Q: The target is a phage tail fiber protein from Enterobacteriaceae: MLTLKNITRYIPEFPADFPDVVWLQTEDGLDWYYHRARFADDTVKICYDKTGLIRSFSTDVQHLSPEGFSVTEVSPASIPEGMKDPAGWCWDGKKIKPVTTVVTTRTRAELLADLARLQAEIESLKD

The starting nanobody, numbered sequentially along its chain: QVQLVESGGGLVQAGGSLRLSCAASGYIDDDYIMGWFRQAPGKEREGVAAMFLLGGTTLYADSVKGRFTISRDKGKNTVYLQMDSLKPEDTATYYCAAGEGGYVKPSSVQWGQGTQVTVSS

This is the structural model for those sequences.
Amino acid sequence: MLTLKNITRYIPEFPADFPDVVWLQTEDGLDWYYHRARFADDTVKICYDKTGLIRSFSTDVQHLSPEGFSVTEVSPASIPEGMKDPAGWCWDGKKIKPVTTVVTTRTRAELLADLARLQAEIESLKD
Amino acid sequence: QVQLVESGGGLVQAGGSLRLSCAASGYIDDDYIMGWFRQAPGKEREGVAAMFLLGGTTLYADSVKGRFTISRDKGKNTVYLQMDSLKPEDTATYYCAAGEGGYVKPSSVQWGQGTQVTVSS
């Protein structure tokens, strides 16, 4: 399984004189156009952001727009039956999973306070 | 040490065709990117076409897309540039270059001496 991570723009030292080409590198200094040839023909390539949210996928890596994302490959059997488009799906490093809707912007203290309020509210209803 | 020799340049009328060759004197494996660059008098050198030898990915300047084709003869260590529908704006010295692929900072880049292409109106 090949993964090319955190793809960003760069200006190559060679070939340097292609101003119309948007040159892309991985976070560890690998050229995207060279290394995308390493993906197997028979895998599905998935493009995901830093939170793991899947942004696109294709059997043909040339159909992906990888800038700002990471790309990995999975067997076609790993694609969930309900995944017709990338919306609502994430990559956890091993499997494609539905995005959870649990919002955790509150601190532990705020959550404990909410629990205490709910408990008190329930007690007030016992009579 | 890889040495590159370009050939195939010349004078041609607009609308015509030329085929440039870039012969390598050393072994060129899949670790190389090979490309064609050009420089007209008074202008900066610009990239024309490049090929990543691993996988055969090609890139073209927008100004030559659909008119120029880069190709490789694996058996002869030779890269070609087929130039069709030539325009006076394509007049330049054309250089072949080769460098290590797959890294943002290749350890070496080799350049040929150049071949002249002149397109008359």
């Amino acid at each position: 399984m090949l993964t090319l991570k955190n793809i960003t723009r760069y200006i190559p030292e060679f070939p340097a004189d292609f101003p119309d080409v948007v040159w892309l590198q991985t976070e560890d200094g690998l050229d995207w156009y060279y290394h995308r040839a390493r993906f197997a023909d028979d895998t599905v390539k998935i493009c995901y952001d830093k939170t793991g949210l899947i942004r696109s996928f294709s059997t043909d890596v040339q159909h992906l727009s990888p800038e700002g994302f990471s790309v990995t490959e999975v067997s076609p059997a790993s694609i969930p039956e309900g995944m017709k488009d990338p919306a609502g799906w994430c990559w956890d490093g091993k499997k494609i999973k539905p995005v959870t809707t649990v919002v955790t912007t509150r601190t532990r203290a705020e959550l404990l306070a909410d629990l205490a309020r709910l408990q008190a509210e329930i007690e007030s209803l016992k009579d | 040490q890889v040495q590159l020799v370009e050939s195939g340049g010349g004078l041609v009328q607009a609308g015509g065709s030329l085929r440039l060759s870039c012969a390598a004197s050393g072994y060129i494996d899949d670790d190389y990117i090979m490309g064609w660059f050009r420089q007209a008098p008074g202008k900066e050198r610009e990239g024309v076409a490049a090929m990543f030898l691993l996988g055969g990915t090609t890139l073209y300047a927008d100004s030559v897309k659909g008119r120029f084709t880069i190709s490789r003869d694996k058996g002869k260590n030779t890269v070609y540039l087929q130039m069709d529908s030539l325009k006076p704006e394509d007049t330049a010295t054309y250089y072949c270059a080769a460098g290590e692929g797959g890294y943002v900072k290749p350890s070496s880049v080799q350049w040929g001496q150049g071949t002249q292409v002149t397109v008359s109106s």

A: All structures and outcomes here are computed predictions, with no measured affinities behind them.

Q: The first trial puts L54A+L59P+G101R into the nanobody. How does it fare?

A: It scores below the starting design, which remains the reference, the best so far. In CDR2, L54 rests against target Y34 and L59 against target W23, while G101 in CDR3 only grazes Y34. Shortening one leucine and turning the other into proline may remove useful nonpolar surface, but the variant cannot be placed reliably on the target.

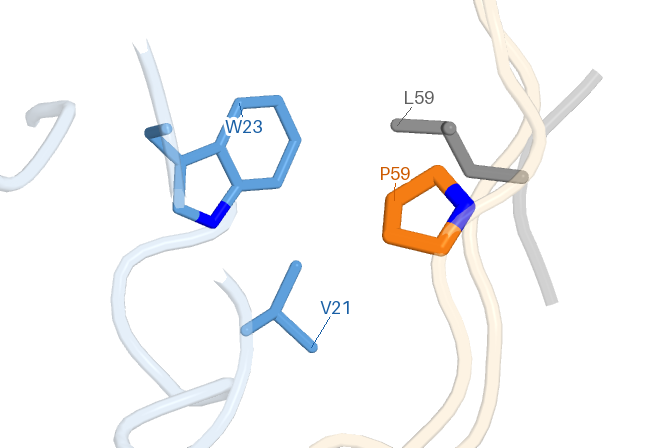
L59P is shown with target V21 and W23, with the old side chain gray, the new one orange and target residues blue. Throughout, dashed lines are the polar contacts of just the one model drawn; the text follows the consensus of the predictions, so the two can differ.

Q: What about G101L alone?

A: It scores level with the reference and is not kept. The leucine brushes target Y10, F14, P15, W23, D31 and Y34 without settling against any. Meanwhile binder G102 loses its backbone hydrogen bond to target D31, and binder K105 leaves target E13. The extra bulk seems to bring no net benefit.

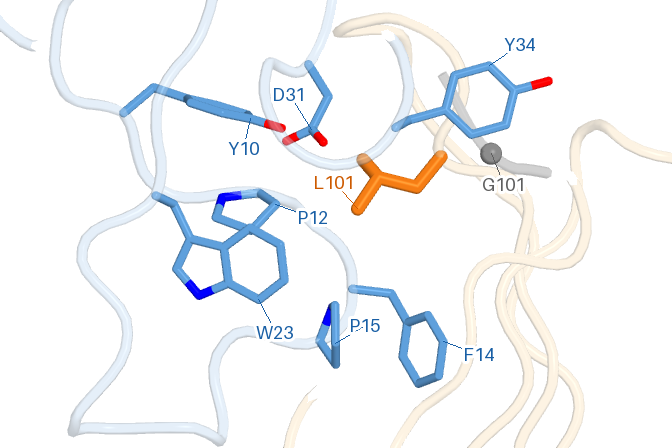
G101L is shown with target Y10, F14, P15, W23, D31 and Y34.

Q: And G101R+V109F?

A: The pair scores below the reference. Binder V109, in CDR3, lies against target F14, and both substitutions add considerable bulk. Crowding is possible, but there is no dependable model of the complex to check it against.

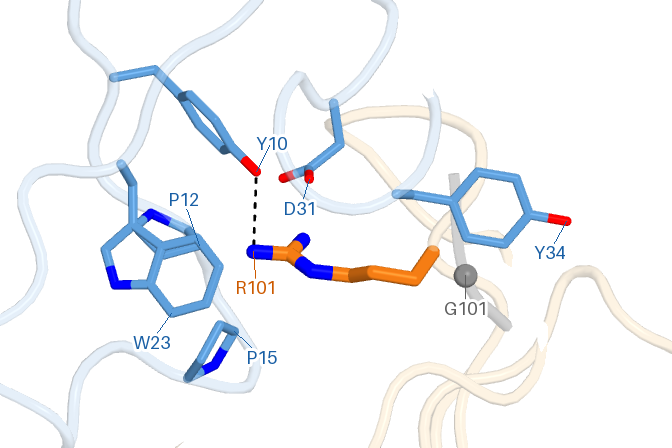
G101R appears among target Y10, P12, P15, W23, D31 and Y34.

Q: What does G102Y do?

A: It scores far above the reference and takes its place. This CDR3 glycine offers only backbone hydrogen bonds, to target D31 and H35. Tyrosine keeps the bond to H35, loses the one to D31, and lays its ring against target L30, Y34 and H35. Covering those side chains plausibly explains the gain.

The wider interface shifts too. Binder F52 reaches target D31, L54 reaches target R38, and T57 hydrogen-bonds to target R36. Binder D30 loses its bond to target Y34, and framework F37 leaves target D17 and F18.

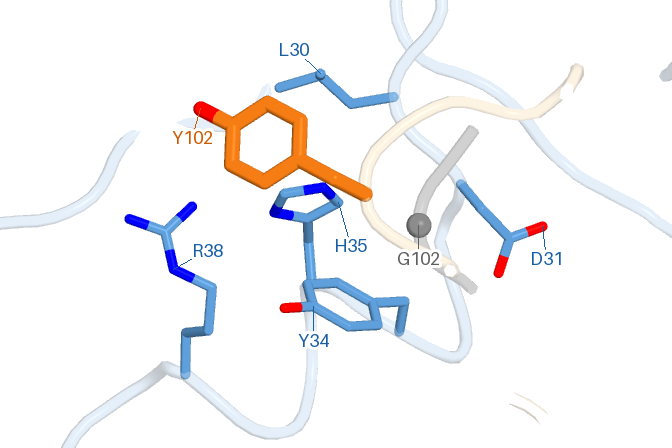
G102Y is shown with target L30, D31, Y34, H35 and R38.

Q: With Y102 in place, how does G55S+A98N+V109S do?

A: It lands far below the reference. Binder G55 in CDR2 only skims target A37, while A98 and V109 in CDR3 lie near and against target F14, respectively. Polar side chains may suit that ring poorly, though the binding geometry is too uncertain to single out a cause.

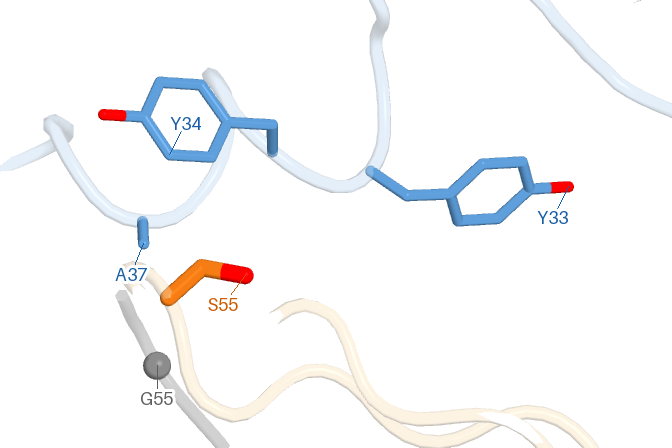
G55S is drawn beside target Y33, Y34 and A37.

Q: What happens with G101D?

A: This substitution alone scores far below the reference and leaves no reliable placement. The glycine sits close to target D31 and Y34. Since leucine was tolerated in the starting design, bulk alone seems an unlikely cause, and a negative charge beside the target's aspartate may be the trouble.

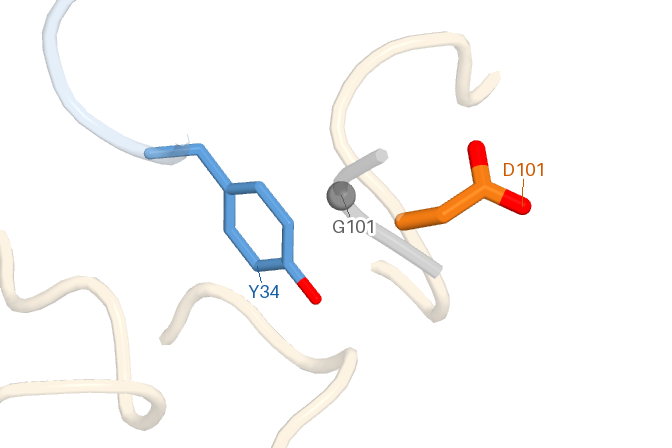
G101D is shown with target Y34.

Q: And Y103M, further along CDR3?

A: The score falls far below the reference. Methionine still meets target L30, as tyrosine does, but three contacts vanish elsewhere: binder F52 with target D31, binder T57 with target R36, and binder A61 with target F18. The local contact doesn't account for the drop, so the tyrosine may help position the nanobody as a whole.

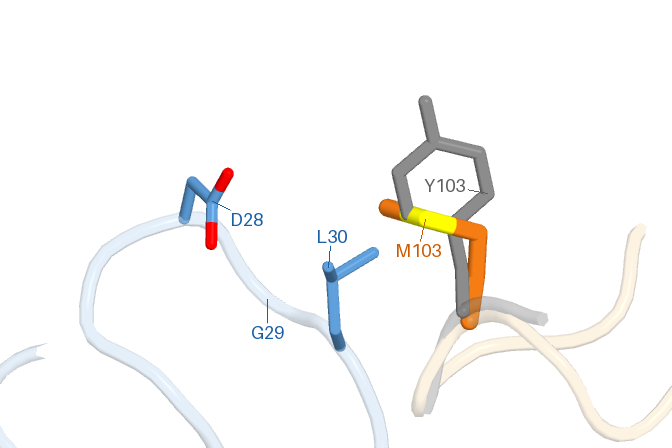
Y103M appears with target D28, G29 and L30.

Q: How does L59Q+Y103F+P106S compare?

A: It scores far below the reference, with no trustworthy complex. In the reference, binder L59 touches target F18, V21 and W23, Y103 touches target L30, and P106 touches target F14. The trial puts polar groups at two hydrophobic contacts and removes a hydroxyl at the third. Any of these could contribute.

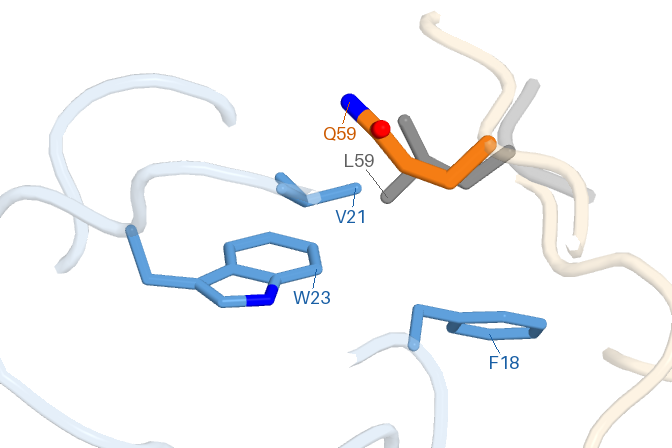
L59Q is shown with target F18, V21 and W23.

Q: What about L59I+G101W?

A: Together they score far below the reference. Isoleucine keeps binder position 59 nonpolar beside target F18, V21 and W23, whereas tryptophan puts a very large ring where glycine only grazes target D31 and Y34. Crowding at 101 is plausible, but the docking is uncertain and neither substitution is isolated.

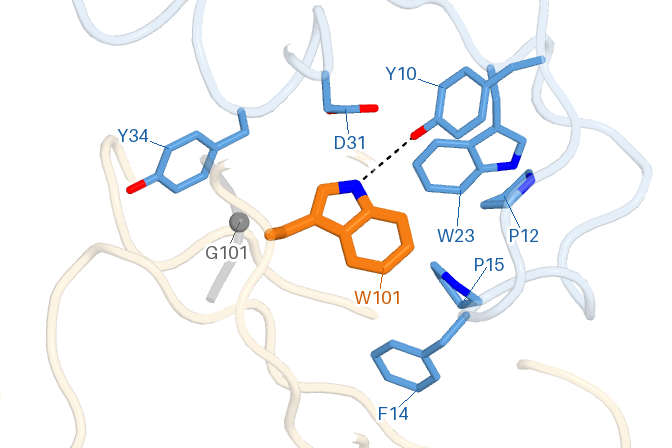
G101W is drawn among target Y10, F14, P15, W23, D31 and Y34.

Q: And Y102V+Y103F?

A: This variant comes in far below the reference and has no convincing placement. Valine probably cannot span target L30, Y34 and H35 as binder Y102 does. Phenylalanine keeps a ring at 103, the other L30 contact, but the cost of its missing hydroxyl cannot be separated out.

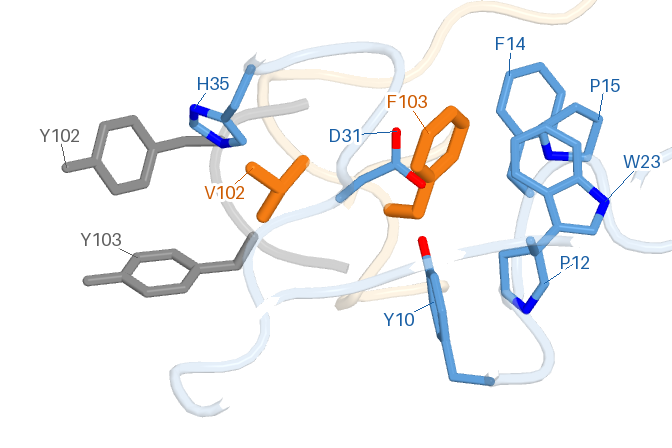
Y102V and Y103F are shown with target residues including F14, W23, D31 and H35.

Q: What comes of T57F+K105N?

A: It scores above the reference and replaces it. In CDR2, position 57 trades a hydrogen bond to target R36 for ring contact with target Y33. In CDR3, lysine only brushes target E13, while asparagine nestles against P12 and E13 and hydrogen-bonds to the E13 backbone. A short amide seems well suited to that exposed loop. Binder Y102 also gains a backbone bond to target D31. Either substitution, or both, could be responsible.

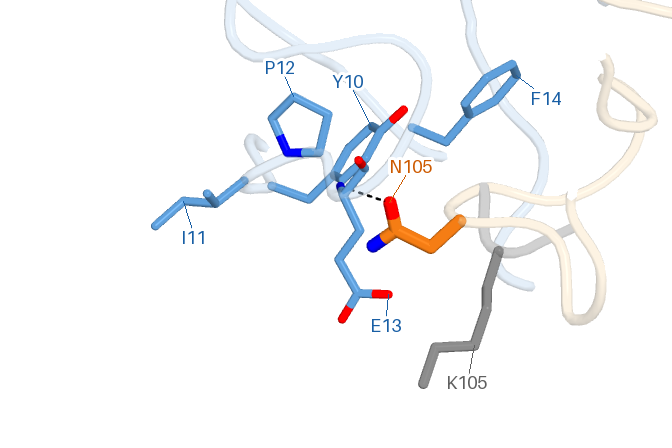
K105N is shown beside the target loop from Y10 to F14.

Q: On that design, how does F52Y+L54F+L59V in CDR2 fare?

A: It scores above the reference, and all three are carried forward. Binder Y52 keeps the phenylalanine's contacts with target W23, D31, Y33 and Y34 and adds a hydrogen bond to D31, presumably through its hydroxyl. F54 presents a broader face to the same target Y34, A37 and R38 that leucine touches. V59 holds target F18 and V21 but gives up W23.

Binder F57 also reaches target V21, and N105 gains a bond to the target F14 backbone. The credit belongs to the set.

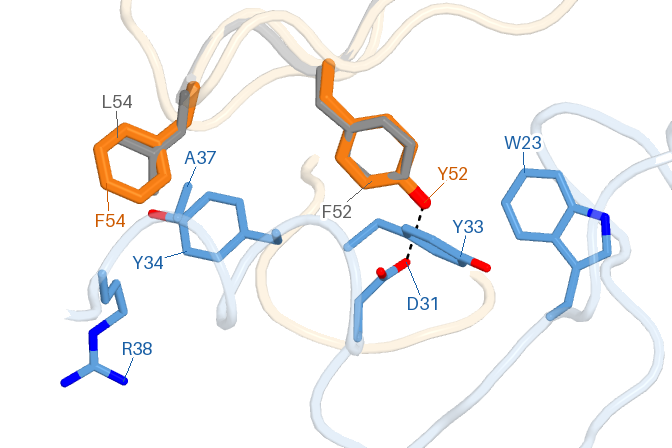
F52Y and L54F appear with target W23, D31, Y33, Y34, A37 and R38.

Q: What about F54N+G101D?

A: The result is far below the reference, and the binding mode is unresolved. Asparagine removes the ring that faces target Y34, A37 and R38, while aspartate again sits near target D31. G101D was already damaging alone, so this says little about F54N.

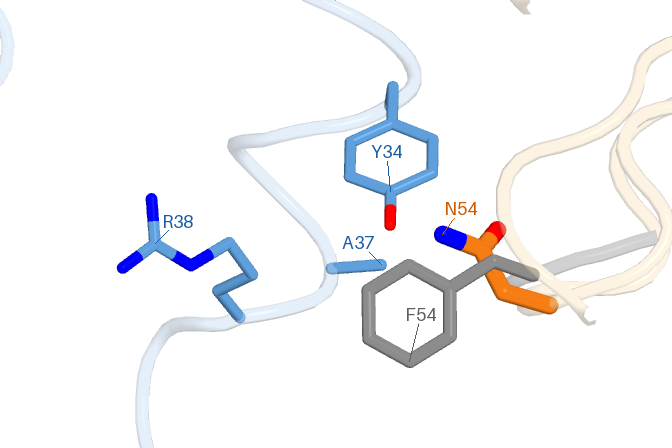
F54N is shown with target Y34, A37 and R38, with the variant laid onto the earlier design's pose.

Q: And F54L+Y102P+N105R?

A: These three score far below the reference. Leucine at 54 loses target R38. Proline at 102 still touches target Y34 and H35 but loses L30 and both backbone hydrogen bonds, consistent in part with proline having no backbone NH. Arginine at 105 finds no steady partner, whereas asparagine in the reference bonds to the backbone of target I11, E13 and F14. Contacts rearrange elsewhere, including a shift of binder F57 from target V21 to W23, evidently without compensating.

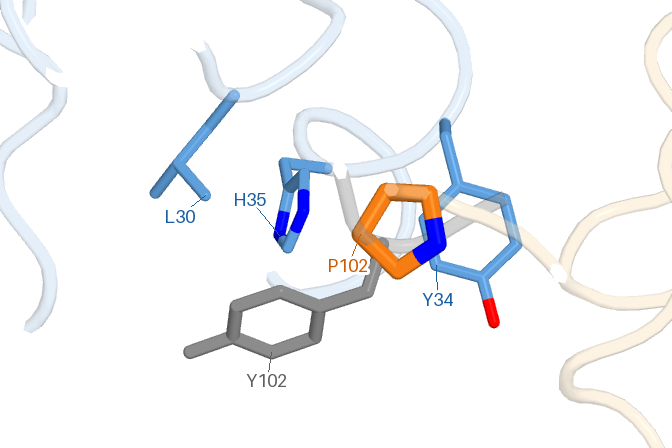
Y102P is drawn with target L30, Y34 and H35.

Q: How does I33R+Y102R do?

A: It scores below the reference. In CDR1, binder I33 touches target F14 and P15, and arginine keeps F14, drops P15 and forms a salt bridge with target D31. Arginine at 102 retains both backbone bonds and the contact with target Y34, but no longer lies against L30 or H35. Binder N105 also loses its contact with target P12 and its bond to F14. The salt bridge apparently cannot repay those losses.

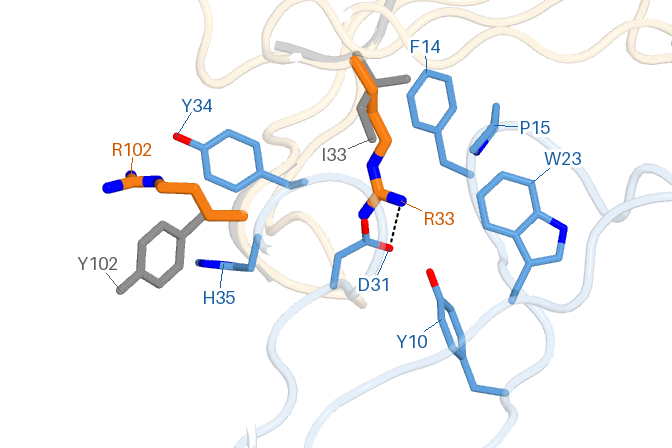
Y102R and I33R are shown with target F14, P15, W23, D31, Y34 and H35.

Q: What about D31W+Y102N+P106W?

A: That combination scores far below the reference. The binder's own D31, in CDR1, hydrogen-bonds to target Y34, while tryptophan there makes no lasting contact. Asparagine at 102 touches only target H35 and loses both backbone bonds. W106 keeps target F14 and adds a backbone bond to target E13, but the losses around the target's Y34 helix probably outweigh it.

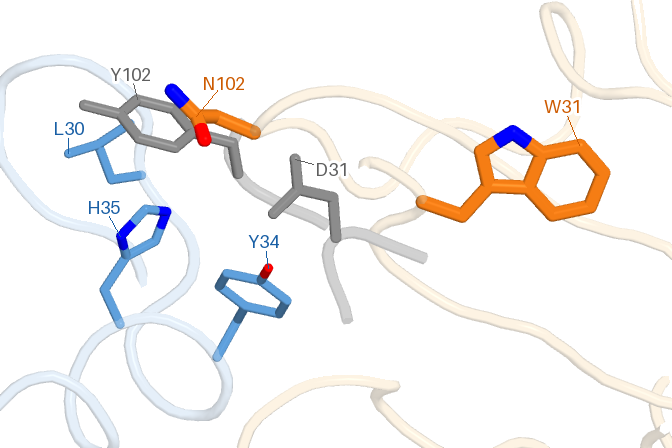
Y102N and D31W appear with target L30, Y34 and H35.

Q: And D31M+G55T+N105I?

A: It scores far below the reference. Threonine at 55 makes firmer contact with target A37, but methionine at 31 merely grazes target Y34, and isoleucine at 105 loses hold of the target's Y10 to F14 loop. Neither nonpolar side chain can replace the hydrogen bonds of the residue it displaces, which is the likely cost.

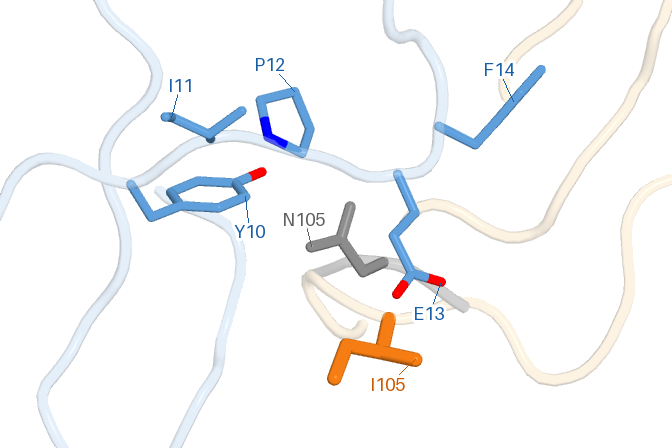
N105I is shown with target Y10, I11, P12, E13 and F14.

Q: Which design is best overall?

A: The one carrying F52Y+L54F+T57F+L59V+G102Y+K105N, which scores far above the start and has a confidently predicted interface.

Its sequence is: QVQLVESGGGLVQAGGSLRLSCAASGYIDDDYIMGWFRQAPGKEREGVAAMYLFGGFTVYADSVKGRFTISRDKGKNTVYLQMDSLKPEDTATYYCAAGEGYYVNPSSVQWGQGTQVTVSS

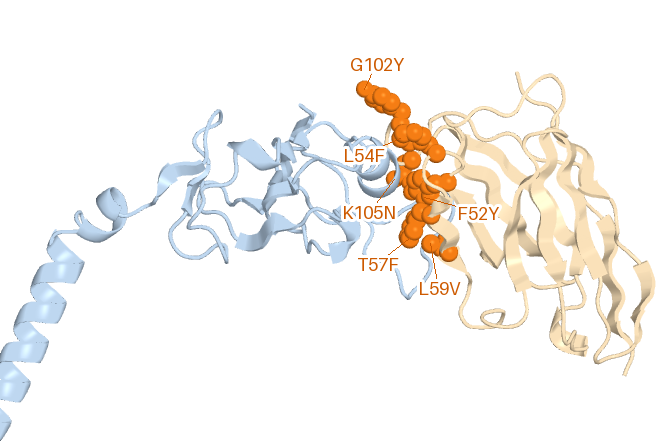
The final complex shows the target in pale blue and the binder in pale orange, with side chains that differ from the start as orange spheres.

Q: So what does this target want from a binder?

A: The predictions favor aromatic rings around the target's Y33 to R38 helix. The clearest case is binder Y102, covering target L30, Y34 and H35, with Y103 beside it on L30. Each is supported by a single substitution. With evidence only from combinations, they also favor binder Y52 bonding to target D31, F54 against target Y34, A37 and R38, and F57 against target V21 and Y33.

The modelled interface covers target F14, P15 and F18 with nonpolar side chains, among them binder I33, F37, A50, V59, P106 and V109. Short polar side chains are favored where they can form specific hydrogen bonds: binder D31 to target Y34, and binder N105 to the backbone of target I11, E13 and F14.

The predictions argue against aspartate at binder 101, where nothing tried beats glycine, and against replacing either CDR3 tyrosine at 102 or 103. More tentatively, they disfavor polar groups at the hydrophobic contacts and swapping binder D31 or N105 for side chains that lose those hydrogen bonds.